# Antibody side chains against a DUF559 domain

A phenylalanine on a strand, close to a long helix, is the landmark of this site on the DUF559 domain-containing protein from Pseudomonadota. The binder is an antibody Fv. All structures and binding effects here are model predictions, and experiments might show something different.

Target sequence: MTKEPTDFARQLRQRETHAEKLLWKRLRGGRLDGLKFRRQHPVGRYFADFACESARLIVELDGGVHDQDDTHLNDHVRQQEIEALGWFVLRFRNEQVTVALDTVLDAIRVQAQMAVTVSSHPPVG

Starting Fv: VH: EVQLVESGGGLVQPKGSLKLSCAASGFTFSDNAMNWVRQAPGKGLEWVARIRSKKHNYVTYYADSVKDRFTISRDDSQSMLYLQMNNLKTEDTAMYYCVRNYFDYWGQGTSVTVSS VL: DIQMTQSPASLSASVGETVTITCRASGNIFYVVAWFQQKQGKSPQLLVYNARRLVDGVPSRFSGSGSGTQYSLKINSLQPEDFGSYYCQHLLMPPYTFGGGTKLEIK

The two are predicted to dock like this:
């Protein structure tokens, strides 16, 4: 009887896919203040869950069970390499997306717009 | 360079009215939300009001302490931000700052004193 | 509404020391924190945004950190020009409340 572990793993993956779908539905097509996001964007040797190039902002979704030391070490190396390429990484747990989507979107919007606005001076001419 | 220049401050009696102005230059004013922040003498910073850009329908927000007494407005054609202050109280005494969108640029402020 | 509790309210330190100022938010603000410096008689200036990003031209001895409800501004090797008042602010949603401020004075 091998179906029970497979069913549990599938339920976990479906919840993670749901959070990604919820967030993408709000980010796609410039729906968040005209900010252009891409899914599975290549950054160095990695693929970012969501990326906004104009803000140099990456948004990553993590499951709530990723608080193990080994997971944190691998994420630390990945984040250091991505940030060395000039990106800023924002991490949210899937639960935060499912229970507080509008607040997550507000944080993404402010972070991206501040990065675009604060890092630049008005154009000359 | 970005510049924000406030004016219109002064001495006013309680229950009086005053209108502050802020002249903006060096950036596309019509694309930016704008804020007022105040600082009572010797005290900390208090956010007062925000007005969003035209593309966000000029939506306004106010601190509870000034709601229904203060009105934030803007004139995009002249790049001007305004604060109409009515029914003034002594606790409204402060330096008032014009502040851009994400608080990255601040004017020098204009002083308002509400005193009998 | 989210309140920002800033500590300490005042701090005395010598040139060359390292100081840390903290802010606690009453709810999760998802790194949407700014830090400002205000020198006597001057307008506030933005130092740090998005919890960890330094404004261009801000010395690297300033750094921001934190997550969730707890955030900090650290100043390494204090210089004479660093004395003044410091404020945190969240920018997540109106009202955009400030912390109560920290007055950093020369010892």
């Amino acid at each position: 009887m091998t179906k029970e572990p497979t069913d549990f793993a599938r339920q976990l993956r479906q919840r993670e896919t749901h959070a990604e779908k919820l967030l993408w539905k709000r980010l796609r097509g410039g729906r968040l203040d005209g900010l252009k996001f891409r899914r599975q964007h290549p950054v160095g040797r990695y693929f970012a869950d969501f990326a906004c190039e104009s803000a140099r902002l990456i948004v990553e979704l993590d499951g709530g069970v990723h608080d193990q030391d080994d997971t944190h070490l691998n994420d630390h190396v990945r984040q250091q390499e991505i940030e060395a390429l000039g990106w800023f990484v924002l991490r949210f747990r899937n639960e935060q997306v499912t229970v507080a989507l509008d607040t997550v979107l507000d944080a993404i919007r402010v972070q991206a717009q501040m990065a675009v606005t604060v890092s630049s001076h008005p154009p000359v001419g | 360079e970005v510049q924000l220049v406030e004016s219109g401050g002064g001495l006013v009696q309680p229950k009086g009215s005053l209108k502050l102005s802020c002249a903006a230059s060096g950036f596309t004013f019509s694309d930016n939300a704008m804020n007022w922040v105040r600082q009572a003498p010797g005290k900390g910073l208090e956010w007062v009001a925000r007005i969003r850009s035209k593309k966000h329908n000029y939506v306004t927000y106010y601190a509870d302490s000034v709601k229904d007494r203060f009105t934030i407005s803007r004139d995009d054609s002249q790049s001007m931000l305004y604060l109409q202050m009515n029914n003034l109280k002594t606790e409204d005494t402060a330096m008032y700052y014009c502040v851009r969108n994400y608080f990255d640029y601040w004017g020098q402020g204009t002083s308002v004193t509400v005193s009998s | 509404d989210i309140q920002m509790t800033q500590s300490p309210a005042s701090l005395s330190a010598s040139v060359g020391e390292t100081v840390t100022i903290t802010c606690r938010a009453s709810g999760n603000i998802f790194y949407v924190v700014a830090w400002f410096q205000q020198k006597q008689g001057k307008s506030p200036q933005l130092l740090v945004y998005n919890a960890r990003r330094l404004v261009d031209g801000v010395p690297s001895r300033f750094s921001g950190s934190g997550s969730g409800t707890q955030y900090s501004l650290k100043i390494n090797s204090l210089q004479p020009e660093d004395f003044g008042s410091y404020y945190c602010q969240h920018l997540l949603m109106p009202p955009y409340t400030f912390g109560g401020g920290t007055k950093l004075e020369i010892k």

Numbering runs sequentially along each chain. Binder residues are marked heavy-chain or light-chain, and unmarked residues belong to the target. Each round is compared with the parent sequence, the best design up to that point.

## The helix face from Thr103 to Met114

Round 1. Gain, loss or no change from tyrosine in place of heavy-chain Phe27 and glutamine in place of light-chain Phe30?

Result: A large predicted loss, with no reliable binding pose. In the parent, light-chain Phe30 rests against Phe92, Gln96, Thr103 and Ala107, while heavy-chain Phe27 makes no lasting contact. Losing a ring from this largely nonpolar patch is the likelier cause, though the swaps are not tested separately.

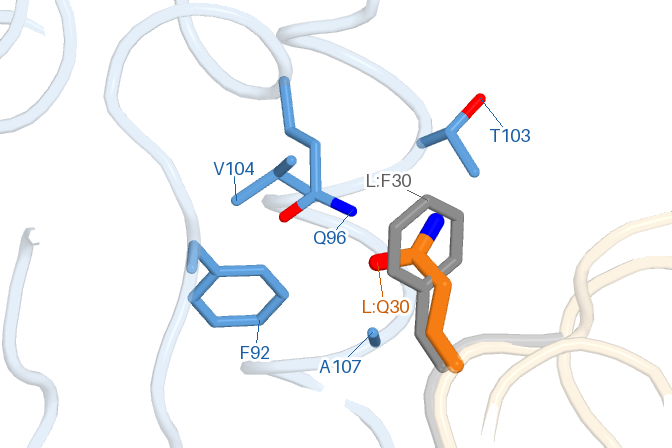
Glutamine in place of light-chain Phe30, overlaid on the parent's pose near Phe92, Gln96, Thr103 and Ala107, with the old side chain gray, the new one orange and target residues blue. Throughout, dashed lines are the polar contacts of just the one model drawn; only those that persist from model to model count as bonds in the text.

Round 2. Assume glutamate in place of heavy-chain Ala33 and glycine in place of light-chain Met93. Is binding predicted to drop?

Result: No, it is predicted to rise, and this becomes the parent sequence. The methionine only grazes Thr103, and neither new residue holds a contact. Light-chain Asn50 gains Phe88 while heavy-chain Asp104 loses Val118, which does not clearly explain the improvement.

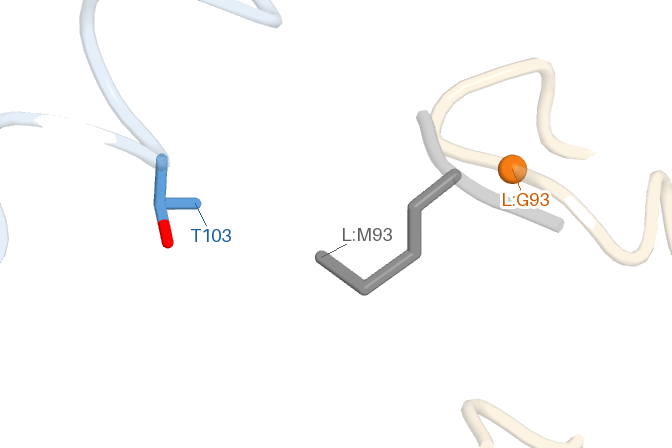
Glycine in place of light-chain Met93, shown with Thr103.

Round 3. Do glutamine in place of heavy-chain Tyr102 and leucine in place of light-chain Asn28 render the binder less effective?

Result: Yes, far less effective by prediction. The tyrosine covers Val110, Gln113 and Met114 and hydrogen-bonds to Arg109; glutamine keeps only Gln113 and Met114. The leucine loses a faint touch on Gln96, and light-chain Asn50 loses its bond to the Gln111 backbone. A flexible polar side chain probably covers this helix less well than a ring.

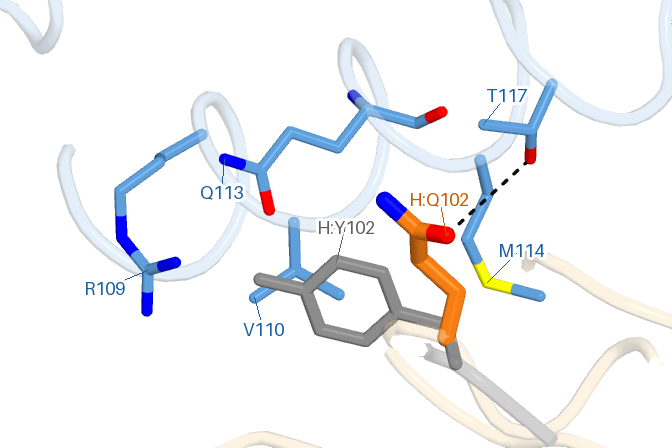
Glutamine in place of heavy-chain Tyr102, beside Arg109, Val110, Gln113 and Met114.

## The CDR3 loops and their neighbors

Round 4. How would binding shift with tyrosine in place of heavy-chain Arg52, asparagine in place of light-chain Arg52 and histidine in place of light-chain Leu92?

Result: It would likely weaken sharply, and no dependable pose emerges. The swaps remove two salt bridges, heavy-chain Arg52 to Asp33 and light-chain Arg52 to Glu83, and put a polar ring where leucine meets Asp106 and Ala107. Any of these could contribute.

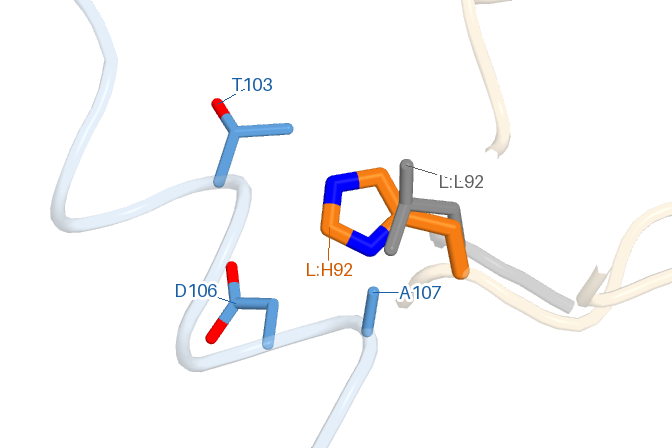
Histidine in place of light-chain Leu92, overlaid on the parent's pose near Thr103, Asp106 and Ala107.

Round 5. Gain, loss or no change from phenylalanine in place of heavy-chain Tyr105, threonine in place of light-chain Val55 and isoleucine in place of light-chain Leu92?

Result: A predicted loss. Isoleucine keeps Asp106 and Ala107 and adds Thr103, threonine brushes Val118, and heavy-chain position 105 stays out of contact. However, light-chain Phe30 loses Ala107 and its backbone hydrogen bond to Gln111, and light-chain Val32 loses Gln111. Isoleucine's branching near the backbone may unsettle these neighbors.

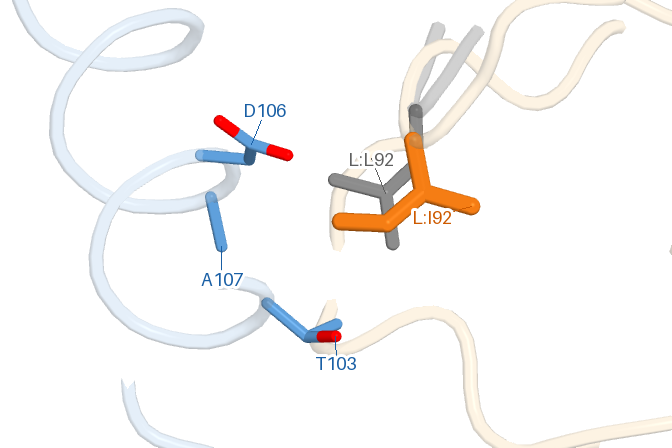
Isoleucine in place of light-chain Leu92, beside Thr103, Asp106 and Ala107.

Round 6. Assume histidine in place of both heavy-chain Arg100 and light-chain Leu91. Is binding predicted to drop?

Result: Yes, it is predicted to drop steeply. The arginine's contact with His121 disappears. The leucine lies against Met114, whereas its replacement merely skims Val110. Methionine probably prefers a greasy neighbor to a polar ring, though either swap could be responsible.

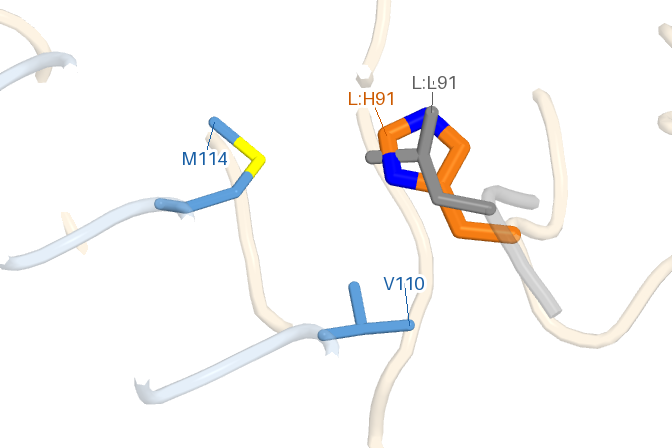
Histidine in place of light-chain Leu91, shown with Val110 and Met114.

Round 7. Do phenylalanine in place of heavy-chain Tyr102, glycine in place of light-chain Tyr31 and arginine in place of light-chain Leu54 render the binder less effective?

Result: No, it is predicted to be more effective, and all three swaps enter the parent sequence. Phenylalanine retains Val110, Gln113 and Met114 without the hydrogen bond to Arg109. Glycine gives up Leu90 and a backbone bond to Gln111, and light-chain position 54 holds no contact either way. The lost contacts appear dispensable, but they leave the gain unexplained.

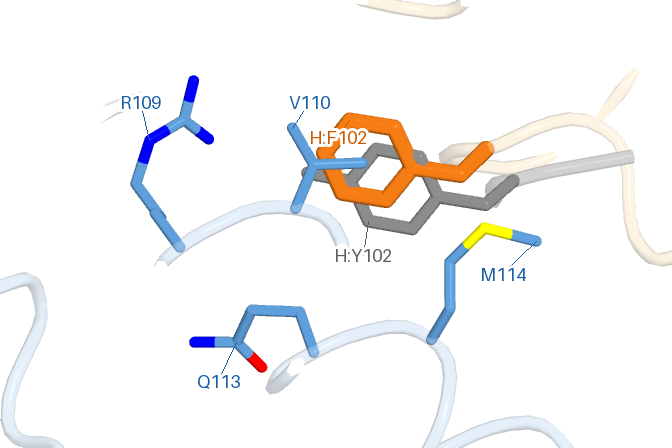
Phenylalanine in place of heavy-chain Tyr102, beside Arg109, Val110, Gln113 and Met114.

## Light-chain CDR2, Phe88 and Gln111

Round 8. How would binding shift with tyrosine in place of heavy-chain Gly26 and threonine in place of light-chain Asn50?

Result: It would likely weaken. Heavy-chain position 26 has no stable contact before or after. Threonine still sits against Phe88 and Gln111 but lacks asparagine's hydrogen bond to the Gln111 backbone, perhaps because its hydroxyl cannot reach as far as the amide.

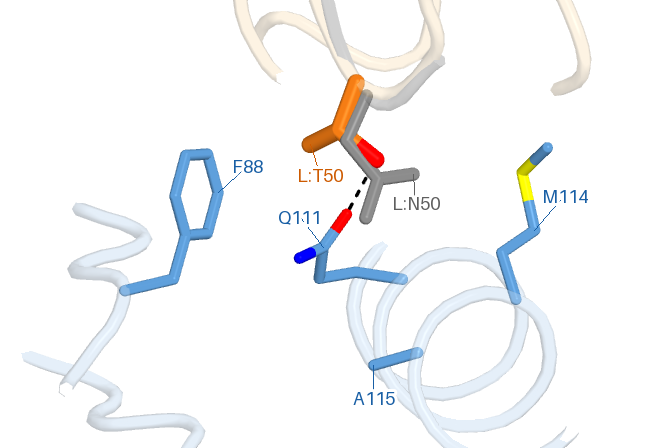
Threonine in place of light-chain Asn50, shown with Phe88 and Gln111.

Round 9. Gain, loss or no change from tyrosine in place of heavy-chain Phe102 and lysine in place of light-chain Arg52?

Result: Essentially no predicted change, so the parent stays. Tyrosine restores the hydrogen bond to Arg109. Lysine keeps the Glu83 salt bridge and the Phe88 contact but drops arginine's bond to the Val89 backbone. Unless the effects cancel, the ring and the positive charge seem to matter more than either hydrogen bond.

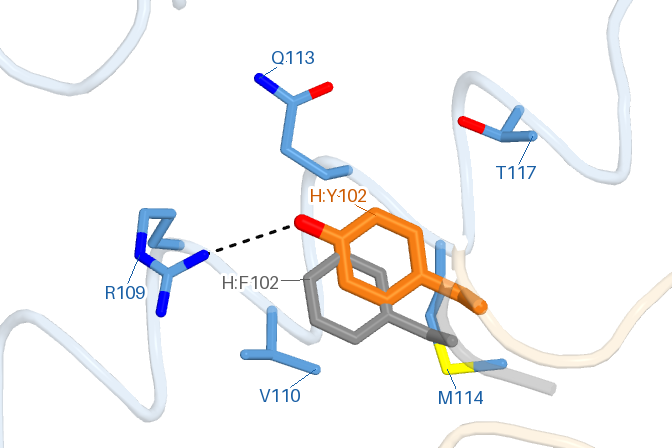
Tyrosine in place of heavy-chain Phe102, beside Arg109, Val110, Gln113 and Met114.

Round 10. Assume tyrosine in place of light-chain Phe30 and aspartate in place of light-chain Asn50. Is binding predicted to drop?

Result: Yes, a drop is predicted. Tyrosine holds Phe92, Gln96 and Thr103 but loses Ala107. Aspartate, like threonine, stays against Phe88 and Gln111 without the backbone bond. Its carboxylate cannot donate a hydrogen bond as an amide can, which may account for part of the decline.

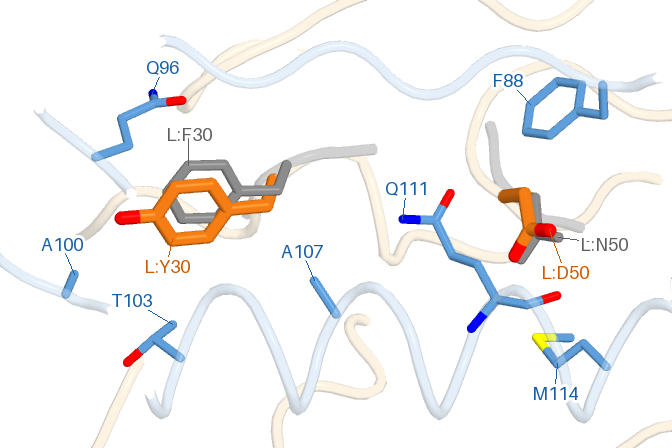
Tyrosine in place of light-chain Phe30 and aspartate in place of light-chain Asn50, near Phe88, Gln96, Thr103, Ala107 and Gln111.

Round 11. Do tryptophan in place of light-chain Arg53 and isoleucine in place of light-chain Val55 render the binder less effective?

Result: Yes, much less effective by prediction. Tryptophan keeps arginine's contact with Phe88 and adds His121, Pro122 and Pro123, while isoleucine only brushes Val118, which valine presses against. The pose moves, and light-chain Phe30, Val32 and Asn50 all lose links to Gln111. The extra bulk may lever the Fv out of position.

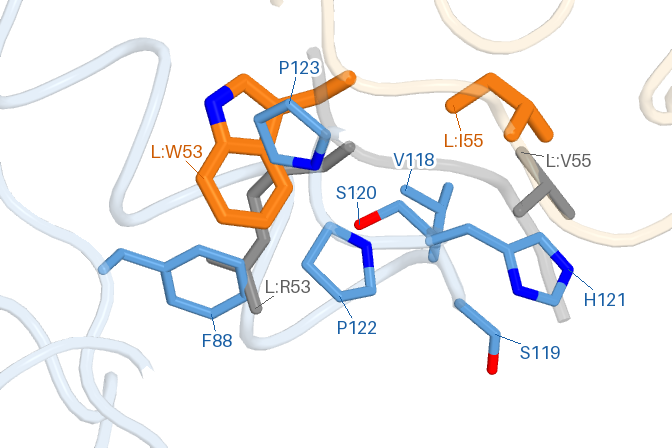
Tryptophan in place of light-chain Arg53 and isoleucine in place of light-chain Val55, near Phe88 and the stretch from Val118 to Pro123.

Round 12. How would binding shift with aspartate in place of heavy-chain Gly26, glutamate in place of light-chain Arg52 and isoleucine in place of light-chain Arg53?

Result: It would likely weaken greatly. Isoleucine keeps Phe88 and aspartate makes no lasting contact, but glutamate loses the arginine's hold on Glu83, Phe88 and Val89. The pose changes, separating heavy-chain Phe102 from Met114 and light-chain Phe30 from Phe92. Repulsion from Glu83 is a plausible cause.

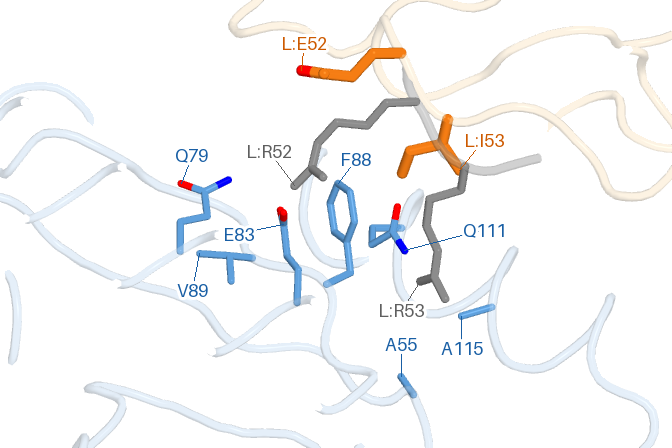
Glutamate in place of light-chain Arg52 and isoleucine in place of light-chain Arg53, near Glu83, Phe88 and Val89.

## Around Val110

Round 13. Gain, loss or no change from methionine in place of heavy-chain Phe102 and tryptophan in place of light-chain Arg52?

Result: A large predicted loss. Methionine reaches the same Val110, Gln113 and Met114, though without a flat ring. Tryptophan lies against Glu83 and Phe88 but forms neither the salt bridge nor the Val89 bond. Together with the asparagine, lysine and glutamate variants, this suggests Glu83 needs a positive partner.

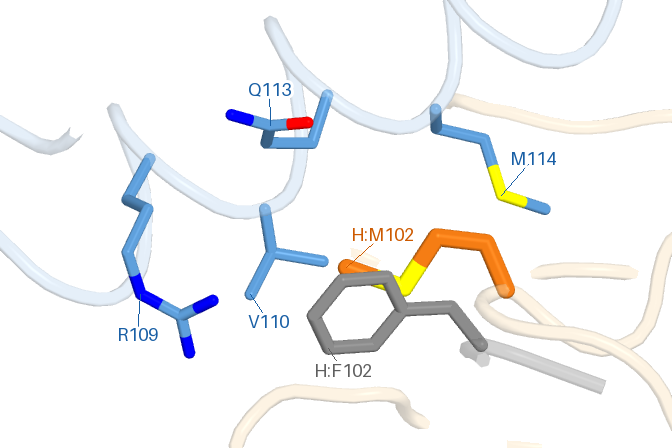
Methionine in place of heavy-chain Phe102, beside Val110, Gln113 and Met114.

Round 14. Assume leucine in place of heavy-chain Arg100, tryptophan in place of light-chain Val32 and tyrosine in place of light-chain Arg53. Is binding predicted to drop?

Result: Yes, it is predicted to fall drastically, leaving no trustworthy pose. In the parent, heavy-chain Arg100 grazes Thr117, light-chain Arg53 meets Phe88, and light-chain Val32 nestles among Ala107, Val110 and Gln111. Tryptophan may be too large for that space, although both arginine positions also change in other poor variants.

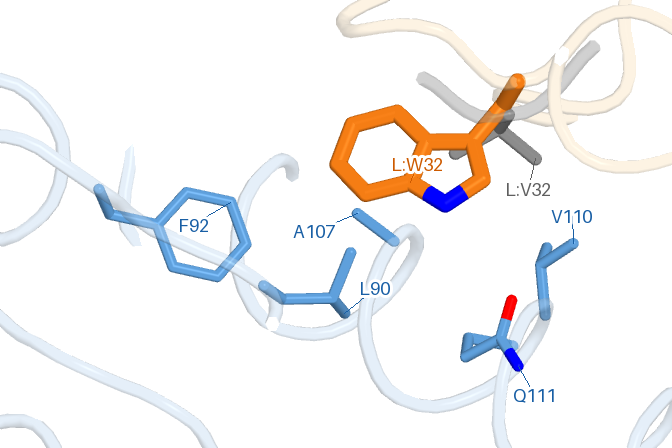
Tryptophan in place of light-chain Val32, shown with Ala107, Val110 and Gln111.

Round 15. Do aspartate in place of heavy-chain Ser53 and tryptophan in place of heavy-chain Phe102 render the binder less effective?

Result: No, it is predicted to be more effective, and both swaps are kept. Tryptophan covers Val110, Gln113 and Met114 and adds a hydrogen bond to Gln113, pairing a broad ring with a donor. Aspartate, like serine, holds no target contact, but nearby heavy-chain Lys55 gains a salt bridge to Asp33. Either swap may help.

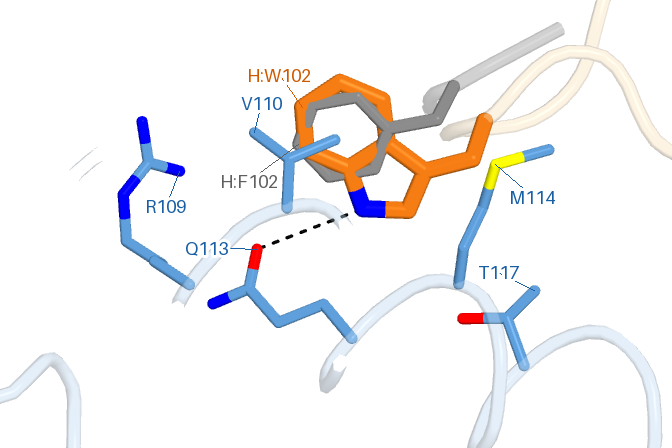
Tryptophan in place of heavy-chain Phe102, beside Val110, Gln113 and Met114.

## What the target wants

The round 15 design is the best overall, with a confidently modelled interface and far better predicted binding than the start. It carries heavy-chain Glu33, Asp53 and Trp102 and light-chain Gly31, Arg54 and Gly93.

Final Fv: VH: EVQLVESGGGLVQPKGSLKLSCAASGFTFSDNEMNWVRQAPGKGLEWVARIRDKKHNYVTYYADSVKDRFTISRDDSQSMLYLQMNNLKTEDTAMYYCVRNWFDYWGQGTSVTVSS VL: DIQMTQSPASLSASVGETVTITCRASGNIFGVVAWFQQKQGKSPQLLVYNARRRVDGVPSRFSGSGSGTQYSLKINSLQPEDFGSYYCQHLLGPPYTFGGGTKLEIK

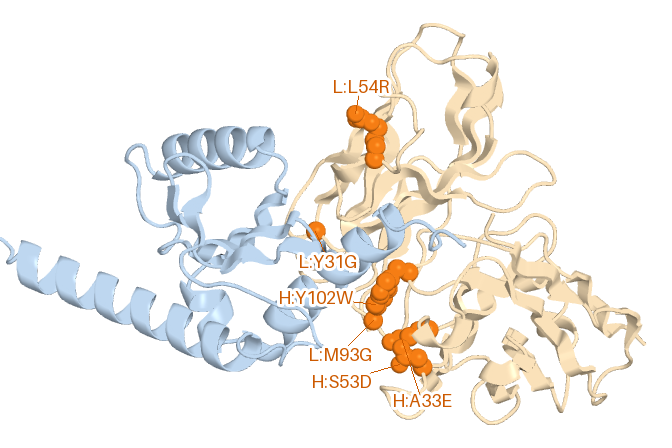
The whole final complex, with the target pale blue, the binder pale orange and side chains that differ from the start as orange spheres.

Because every round combines swaps, preferences at single positions are inferences. Along the helix, the predictions favor an aromatic ring at heavy-chain 102, tryptophan in the best design, over Val110, Gln113 and Met114. They favor phenylalanine at light-chain 30 against Phe92 and Ala107, compact valine at light-chain 32, and leucines at light-chain 91 and 92 against Met114 and Ala107.

The favored polar partners are asparagine at light-chain 50 for the Gln111 backbone, arginine or lysine at light-chain 52 for Glu83, and arginine at light-chain 53 beside Phe88. In the final model, heavy-chain Arg52, Lys55 and His56 also engage Asp33.

The predictions argue against removing the positive charge facing Glu83, putting polar side chains on the nonpolar patches, and adding bulk at light-chain 32 or 53, even when it makes new contacts.